# Mutating an antibody interface with a Bacillus DUF3600 protein

A lysine on one helix stands out in the site studied here, its long side chain offering both a hydrocarbon surface and a charged tip. The target is a DUF3600 domain-containing protein from Bacillus, possibly a single domain of it, and the binder is an antibody Fv. All structures and effects on binding come from computation, not from experiment.

Target sequence: MTLETYMRFNAKLSEAKDEMDSKEYEEFTKELKKLTNAKFAYGDSNGNIDYDQLLPAKKEELKKVVMELHPYFDKLNGHKSSKEVLTPKEYEQYMEALMSYQTVLVKTKSSGGITIEEVPEAYKERFIKAEQFMEYVNEKVQ

Starting antibody: VH: QVQLQQWGAGLLKPSETLSLTCGVYGESVSDSSWSWVRQPPGKRLEWIGEIDHSGSTKYHPSLKSRVTISLDMSKNQFSLNLTSVTAADTAVYFCARSLGGFGGVLDPWGQGTLVTVSS VL: DIQMTQSPSFVSASVGDRVTITCRASQGIFPFVAWYQQKPGKAPKLVIYAADNLASGVPSRFSGSGSGTEFTLTISSLQPEDFATYYCQHGLEGTSFGQGTKLEIK

Here is the predicted structure of the unmutated complex.
Amino acid sequence: MTLETYMRFNAKLSEAKDEMDSKEYEEFTKELKKLTNAKFAYGDSNGNIDYDQLLPAKKEELKKVVMELHPYFDKLNGHKSSKEVLTPKEYEQYMEALMSYQTVLVKTKSSGGITIEEVPEAYKERFIKAEQFMEYVNEKVQ
Amino acid sequence: QVQLQQWGAGLLKPSETLSLTCGVYGESVSDSSWSWVRQPPGKRLEWIGEIDHSGSTKYHPSLKSRVTISLDMSKNQFSLNLTSVTAADTAVYFCARSLGGFGGVLDPWGQGTLVTVSS
Amino acid sequence: DIQMTQSPSFVSASVGDRVTITCRASQGIFPFVAWYQQKPGKAPKLVIYAADNLASGVPSRFSGSGSGTEFTLTISSLQPEDFATYYCQHGLEGTSFGQGTKLEIK
Repeated sequence: MTLETYMRFNAKLSEAKDEMDSKEYEEFTKELKKLTNAKFAYGDSNGNIDYDQLLPAKKEELKKVVMELHPYFDKLNGHKSSKEVLTPKEYEQYMEALMSYQTVLVKTKSSGGITIEEVPEAYKERFIKAEQFMEYVNEKVQ
Repeated sequence: QVQLQQWGAGLLKPSETLSLTCGVYGESVSDSSWSWVRQPPGKRLEWIGEIDHSGSTKYHPSLKSRVTISLDMSKNQFSLNLTSVTAADTAVYFCARSLGGFGGVLDPWGQGTLVTVSS
Repeated sequence: DIQMTQSPSFVSASVGDRVTITCRASQGIFPFVAWYQQKPGKAPKLVIYAADNLASGVPSRFSGSGSGTEFTLTISSLQPEDFATYYCQHGLEGTSFGQGTKLEIK
């Protein structure tokens, strides 16, 4: 499961209230605010961000936000913490894969569940590599 | 610069079906989620339901048995049907784009259509 | 369901006044709060999204704040075009709106 499923996150936010103490919930929603701001500022109408269109400094800023949020998403999905089961280098690579996948979603105007045939040729190699790494991580966090 | 224009019949008799259409300009209807909201005279806004790009719908529980929201990709439109109307369904009806990635923000809105149910 | 309660229901104010409108949710909804302005016979217009972000084209005299269950909309120096009804909204699991606050000229 990837960042582009954030639109379905509203249902998981209700679950988060039940899964977290009040301090943890406050920290989560404070960080979620940063991602929400970014999706409104830079996202398409589905809230997907084309990270290729951002200045490098802004992309790095948003990568840090996603890296801070992802343990909460892992918890809400019933997964082991990807931050803890991966090396720091692998964790950063995972965030790059998720961001690349979201860029492809913008190029296809999709919210998720796209096939390789739908991906523009220029992005096919990036898409395949991103999916392969996301699958590697998904198996580790089960 | 997305714009919404809505149309449909504004005067109905009890038991008839309310049918409204919203035309989407400046964006494909498949690019976003879309909502219907109504406002009875002098009362608060009431969300009716929404439809996403895949055609999946969510409806307010109190209306679920009578409401259908649909997409028309070929005309770039979405629509509202509400069956078995009564005087309680008298309201101004609005279509809106739902920005689902932003906590259900509605922007922009259509111009509104007054629907009156009379005897 | 999440209940949204606005206060006050009515504000009578003069041009140039500072006005604050409060919205209380029955559970935590931050950051998924929006504010809308509606004039008679018109569709609502988005003013604030994500609790405190100013919507495009909205004057800087409007601001939003809050966290947890309590949120405010503030107009720092009221202008004639600001007399309208204001609604808060949450976006969790569908959406619902507060009952509205009507801002009238004194």

Numbering is sequential along each chain. Antibody residues are marked VH or VL, and unmarked residues belong to the target.

The lysine is K33. In the starting design, CDR-L2 meets it with a salt bridge and hydrogen bonds, while CDR-L1 lies across it and the hydrophobic L13 and L32. CDR-L3 reaches N10 and L13, and CDR-H3 covers F40. CDR-H1 and CDR-H2 form hydrogen bonds to the loop residues S45 and S111, respectively.

## 1. VH position 27

The first variant changes E to Y at position 27 of VH, and predicted affinity is lower. The glutamate, in CDR-H1, only grazes S45, whereas the tyrosine forms a hydrogen bond to it. VH H53 also gains packing against S111, but VL N53 loses its hydrogen bond to K33, which may outweigh these gains. The starting design is retained.

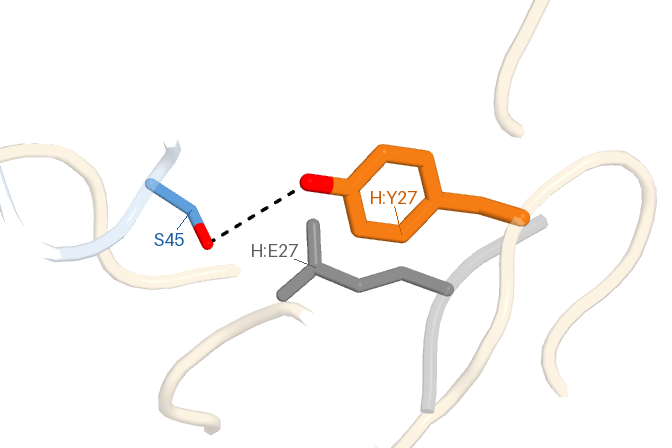
E to Y at VH position 27 beside S45, with the old side chain in gray, the new one in orange and target residues in blue. Only one of the repeated predictions is pictured each time, with dashes for its possible hydrogen bonds; the text counts only contacts that most of the models share.

## 2. VL position 92

Mutating L to F at position 92 of VL is expected to hurt binding greatly. Both side chains rest against L13 from CDR-L3, but with phenylalanine the antibody shifts on the target. New contacts form with K109 and T36, while VH S32 loses its bond to S45, VH F102 leaves F40 and VL F32 leaves L32. The ring may be too bulky to fit without displacing the antibody.

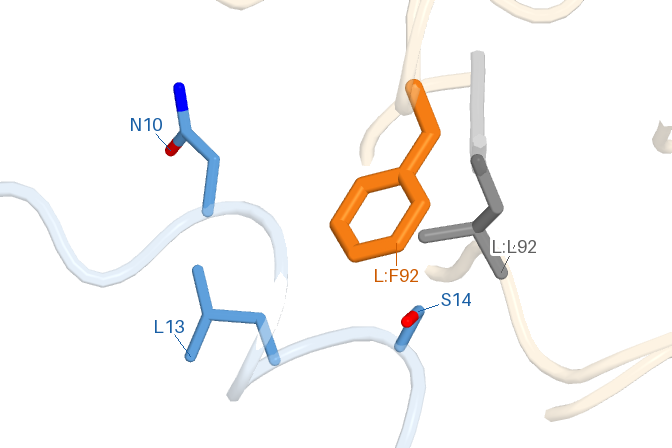
L to F at VL position 92, with N10, L13 and S14.

## 3. VH positions 53 and 105

This variant combines H to D at position 53 with V to S at position 105, both in VH. Predicted affinity is much lower, and no reliable complex emerges. The CDR-H2 histidine normally forms a hydrogen bond to S111, and the CDR-H3 valine sits against F40. Aspartate has a shorter reach and serine is a poor partner for an aromatic ring, so either could be responsible.

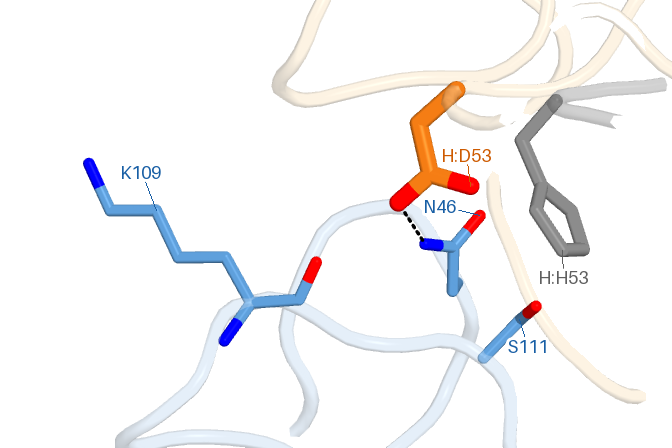
H to D at VH position 53, with N46, K109 and S111.

## 4. VH position 32 and VL position 49

With S to Q at position 32 of VH and Y to F at position 49 of VL, predicted affinity falls sharply. The antibody's placement becomes uncertain. Glutamine may be too long to reproduce the hydrogen bond from CDR-H1 to S45, while the framework mutation removes a hydroxyl from a ring that lies against F40. Their effects cannot be separated.

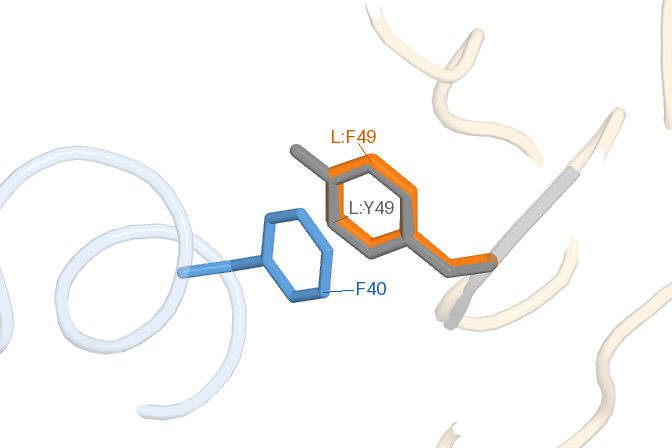
Y to F at VL position 49 near F40, with the variant overlaid on the earlier design's pose.

## 5. VL positions 33 and 93

Together, V to L at position 33 and E to N at position 93 of VL are expected to help binding. Position 33, in CDR-L1, has no lasting target contact with either side chain, and position 93, in CDR-L3, only brushes N10 and A11 before and after. The gains appear elsewhere: VL Q27 forms a hydrogen bond to S14, and framework residue VL T69 meets K17. Altered loop packing or removal of a negative charge may be responsible, but neither mutation can be credited alone. This variant becomes the best design so far, and both mutations carry forward.

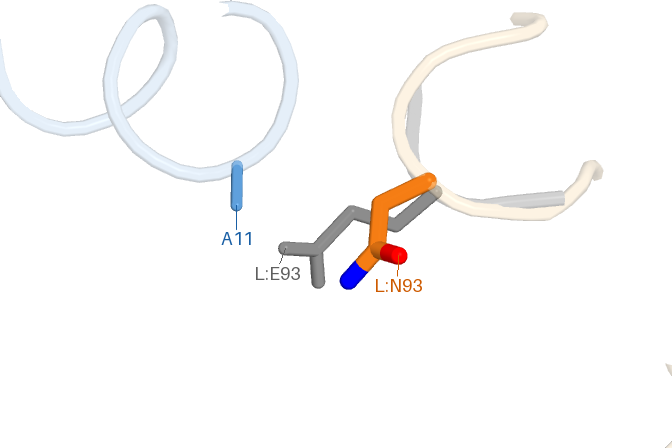
E to N at VL position 93 near A11, with the old antibody overlaid on the new pose.

## 6. VL positions 28 and 92

Pairing G to Y at position 28 with L to N at position 92 of VL gives lower predicted affinity. In CDR-L1, tyrosine reaches K17 and Y25, where glycine scarcely meets the target. Asparagine trades the leucine's packing on L13 and S14 for packing and hydrogen bonds at N10 and A11, the bonds going to their backbone. VL F32 gains contact with Y6 and N10, but the links from VL N53 to K33 and VL T69 to K17 disappear. The added contacts apparently fail to repay those lost.

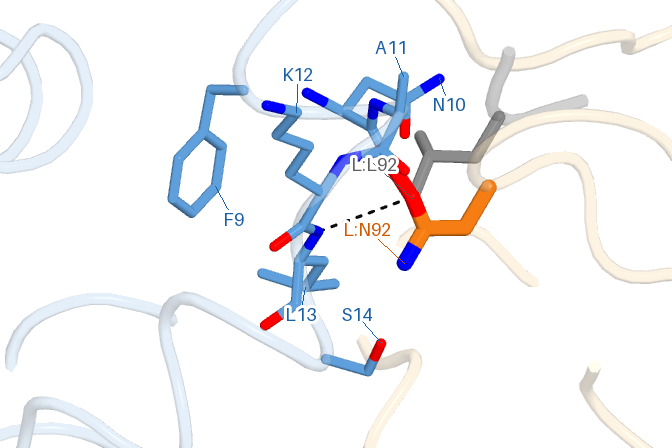
L to N at VL position 92, with the target stretch from F9 to S14.

## 7. VL positions 32 and 92

The next variant carries F to Y at position 32 and L to F at position 92 of VL. It is expected to hurt binding severely and has no dependable pose. Both original residues contact L13, and VL F32 also touches L32. A hydroxyl may suit this hydrophobic patch poorly, but phenylalanine at position 92 is already unfavorable alone in variant 2, so the tyrosine's effect is unknown.

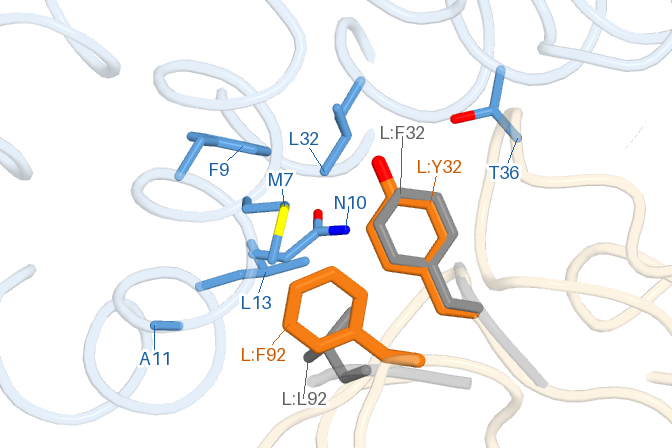
F to Y at VL position 32 and L to F at VL position 92 near N10, L13 and L32, overlaid on the earlier design's pose.

## 8. VH positions 53 and 101

Changing H to Y at position 53 and G to R at position 101 of VH leaves predicted affinity far lower. No trustworthy arrangement is found. In the best design so far, the histidine packs against S110 and forms a hydrogen bond to it, while the CDR-H3 glycine bonds backbone to backbone with N46. Larger side chains could crowd either loop, and losing glycine may restrict the backbone shape needed to reach N46.

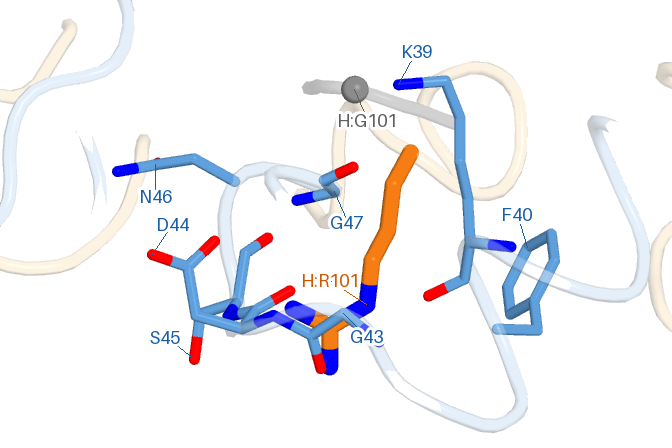
G to R at VH position 101 near F40, S45 and N46, overlaid on the earlier design's pose.

## 9. VL position 30

The single mutation F to L at position 30 of VL is expected to hurt binding. The CDR-L1 phenylalanine spans T29 and K33, whereas leucine keeps only T29. The hydrogen bond from VL N53 to K33 is also lost. The broad ring plausibly supports the lysine's hydrocarbon stem and helps position its tip.

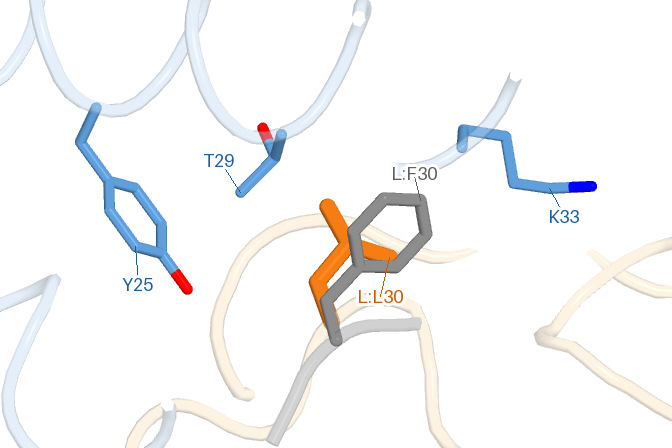
F to L at VL position 30, with Y25, T29 and K33.

## 10. VL positions 50 and 53

When A to Y at position 50 accompanies N to E at position 53 of VL, predicted affinity drops steeply. The antibody finds no well-defined position. Before mutation, these CDR-L2 residues form hydrogen bonds to K33, the alanine through its backbone, and the asparagine also bonds to N37. Glutamate could attract lysine but cannot donate a hydrogen bond as asparagine can, and tyrosine may obstruct the close backbone approach. Either could explain the result.

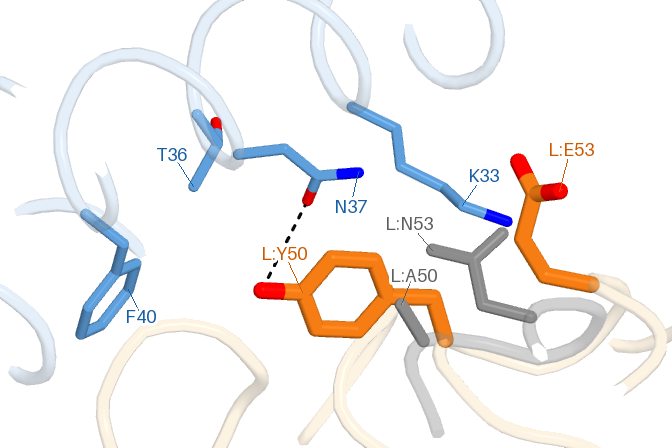
A to Y at VL position 50 and N to E at VL position 53, with K33, T36, N37 and F40.

## 11. VL position 92

For L to Y at position 92 of VL, predicted affinity is much lower. The leucine's fit against L13 and S14 gives way to an uncertain complex. Together with the phenylalanine variants, this suggests that the helix leaves too little room here for an aromatic ring.

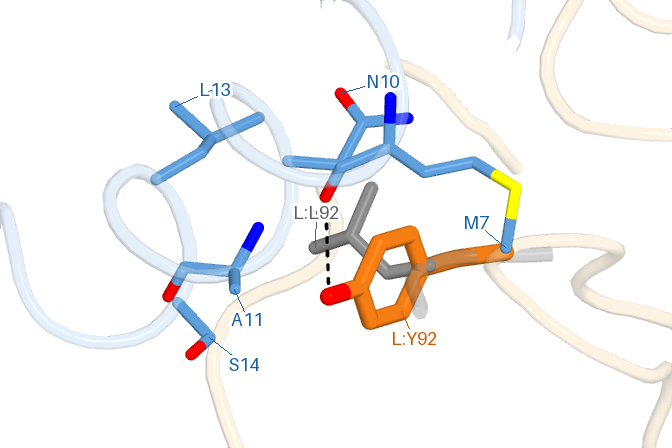
L to Y at VL position 92, with M7, N10, A11, L13 and S14.

## 12. VH position 102

Substituting F to K at position 102 of VH is expected to hurt binding substantially. The CDR-H3 phenylalanine lies against K39, F40 and G47. Lysine keeps the latter two and bonds to the backbone of G43 and D44. VL F32 gains Y6, but packing from VH H53 to S110 and VL T69 to K17 is lost. The new bonds may not offset the cost of placing a positive charge near K39.

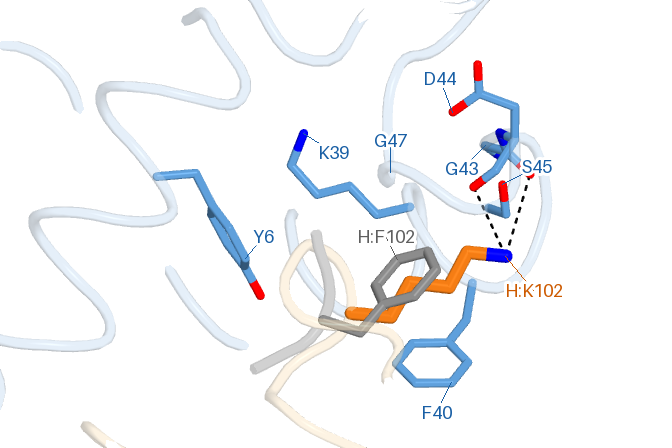
F to K at VH position 102, with K39, F40, G43, D44 and G47.

## 13. VL positions 28 and 92

Here G to Y at position 28 is combined with L to S at position 92 of VL, and predicted affinity is far lower. Tyrosine again reaches K17 and Y25, but serine gives up L13 and S14 and hardly reaches N10 and A11. Contacts from VH H53 to S110, VH L99 to S45 and VL N53 to K33 are lost. This variant differs from variant 6 only at position 92, so serine fares worse than asparagine alongside the tyrosine, probably because it is too short to engage the helix.

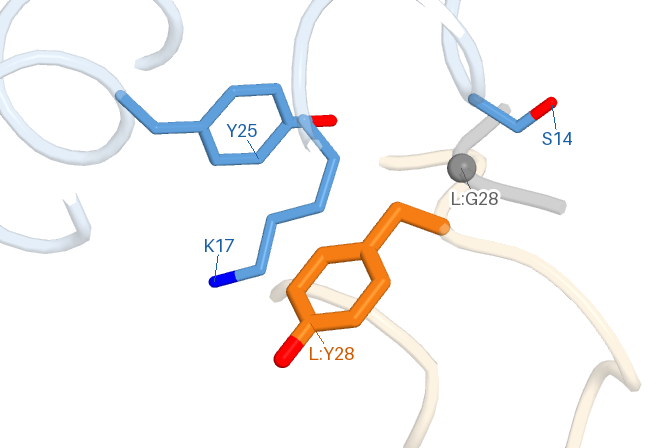
G to Y at VL position 28, with S14, K17 and Y25.

## 14. VH position 102

With F to R at position 102 of VH, predicted affinity is much lower. Arginine keeps the phenylalanine's packing on K39 and F40, drops G47, and bonds to the backbone of K39 and G43. Elsewhere, VH L99 leaves S45 and VL Q27 loses its bond to S14. As with lysine, a long cationic side chain seems to gain local bonds at the expense of the wider fit.

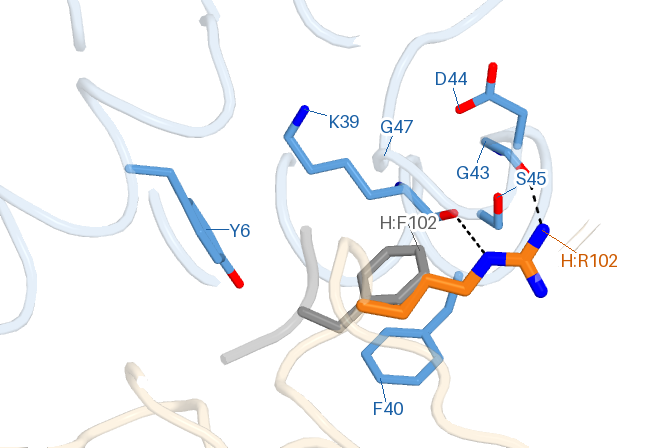
F to R at VH position 102, with K39, F40, G43 and G47.

## 15. VL position 52

Mutating D to H at position 52 of VL is expected to hurt binding greatly. No credible pose remains. The CDR-L2 aspartate forms a salt bridge with K33, which a largely neutral histidine cannot reproduce. Because the mutation is made alone, it strongly suggests that this charge pair anchors the interface.

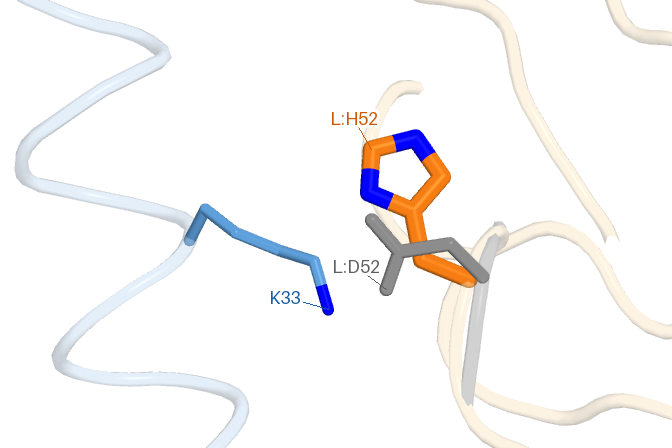
D to H at VL position 52 near K33, overlaid on the earlier design's pose.

## 16. VH position 102

The mutation F to P at position 102 of VH gives higher predicted affinity. Proline gives up the contacts with K39, F40 and G47 and rests against N10 instead. VH G100 gains a backbone-to-backbone hydrogen bond with S45, and VH H53 packs against K109 and bonds to its backbone. Proline restricts backbone rotation, so it may hold CDR-H3 in a shape that seats VH better against the target loops. This variant becomes the best design so far.

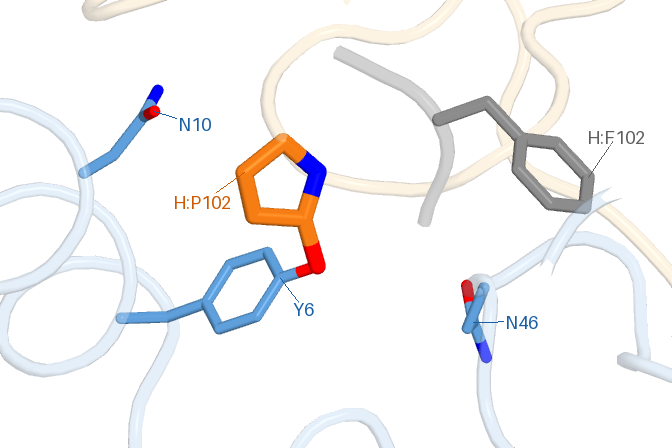
F to P at VH position 102 with Y6, N10 and N46, with the old antibody overlaid on the new pose.

## 17. VH position 102

Changing P to A at position 102 of VH is expected to hurt binding severely, and the complex can no longer be placed reliably. Alanine is also small and uncharged, but lacks the ring that touches N10 and constrains the backbone. Proline's advantage over phenylalanine therefore seems to involve its ring, rather than simply reduced bulk. The proline is retained.

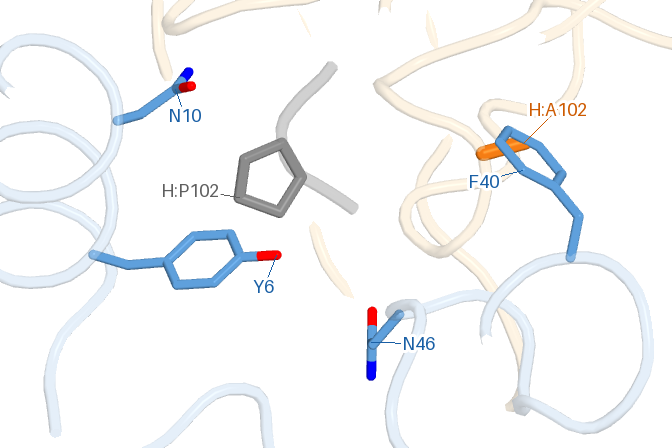
P to A at VH position 102 with Y6, N10, F40 and N46, overlaid on the earlier design's pose.

## The final design and the target's preferences

The best design overall is variant 16, carrying V to L at position 33 and E to N at position 93 of VL, and F to P at position 102 of VH. Its predicted affinity is much higher than that of the starting design, and its interface is modelled with confidence.

Final antibody: VH: QVQLQQWGAGLLKPSETLSLTCGVYGESVSDSSWSWVRQPPGKRLEWIGEIDHSGSTKYHPSLKSRVTISLDMSKNQFSLNLTSVTAADTAVYFCARSLGGPGGVLDPWGQGTLVTVSS VL: DIQMTQSPSFVSASVGDRVTITCRASQGIFPFLAWYQQKPGKAPKLVIYAADNLASGVPSRFSGSGSGTEFTLTISSLQPEDFATYYCQHGLNGTSFGQGTKLEIK

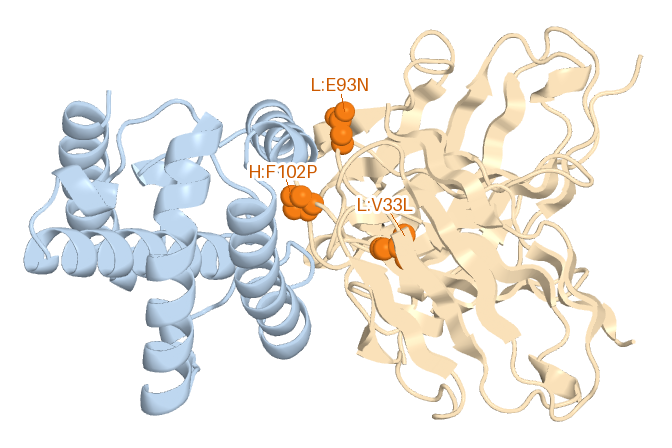
The final complex, with the target in pale blue, the antibody in pale orange and side chains that differ from the start as orange spheres.

The predictions favor surrounding K33 with an acidic side chain at VL position 52 and an aromatic ring at VL position 30, supported by hydrogen bonds from VL A50 and VL N53. Hydrophobic VL P31 and VL F32 cover the patch around L32 and T36. Leucine is the best residue tried at VL position 92, where aromatic rings fare badly and polar residues, tested only alongside another mutation, also fall short. VL L33 and VL N93 are favored as a pair, despite making little direct contact.

On the VH side, the predictions favor proline at position 102 over phenylalanine, and disfavor lysine, arginine and alanine. The final design meets S45 with hydrogen bonds from VH D31, VH S32 and VH G100, and K109 with VH H53 and a salt bridge from VH D31. VH V105 and VL Y49 provide nonpolar surface for F40, although neither is tested alone. The main things to avoid are removing the charge opposite K33, crowding the helix near L13, and adding local hydrogen bonds at the cost of established contacts elsewhere.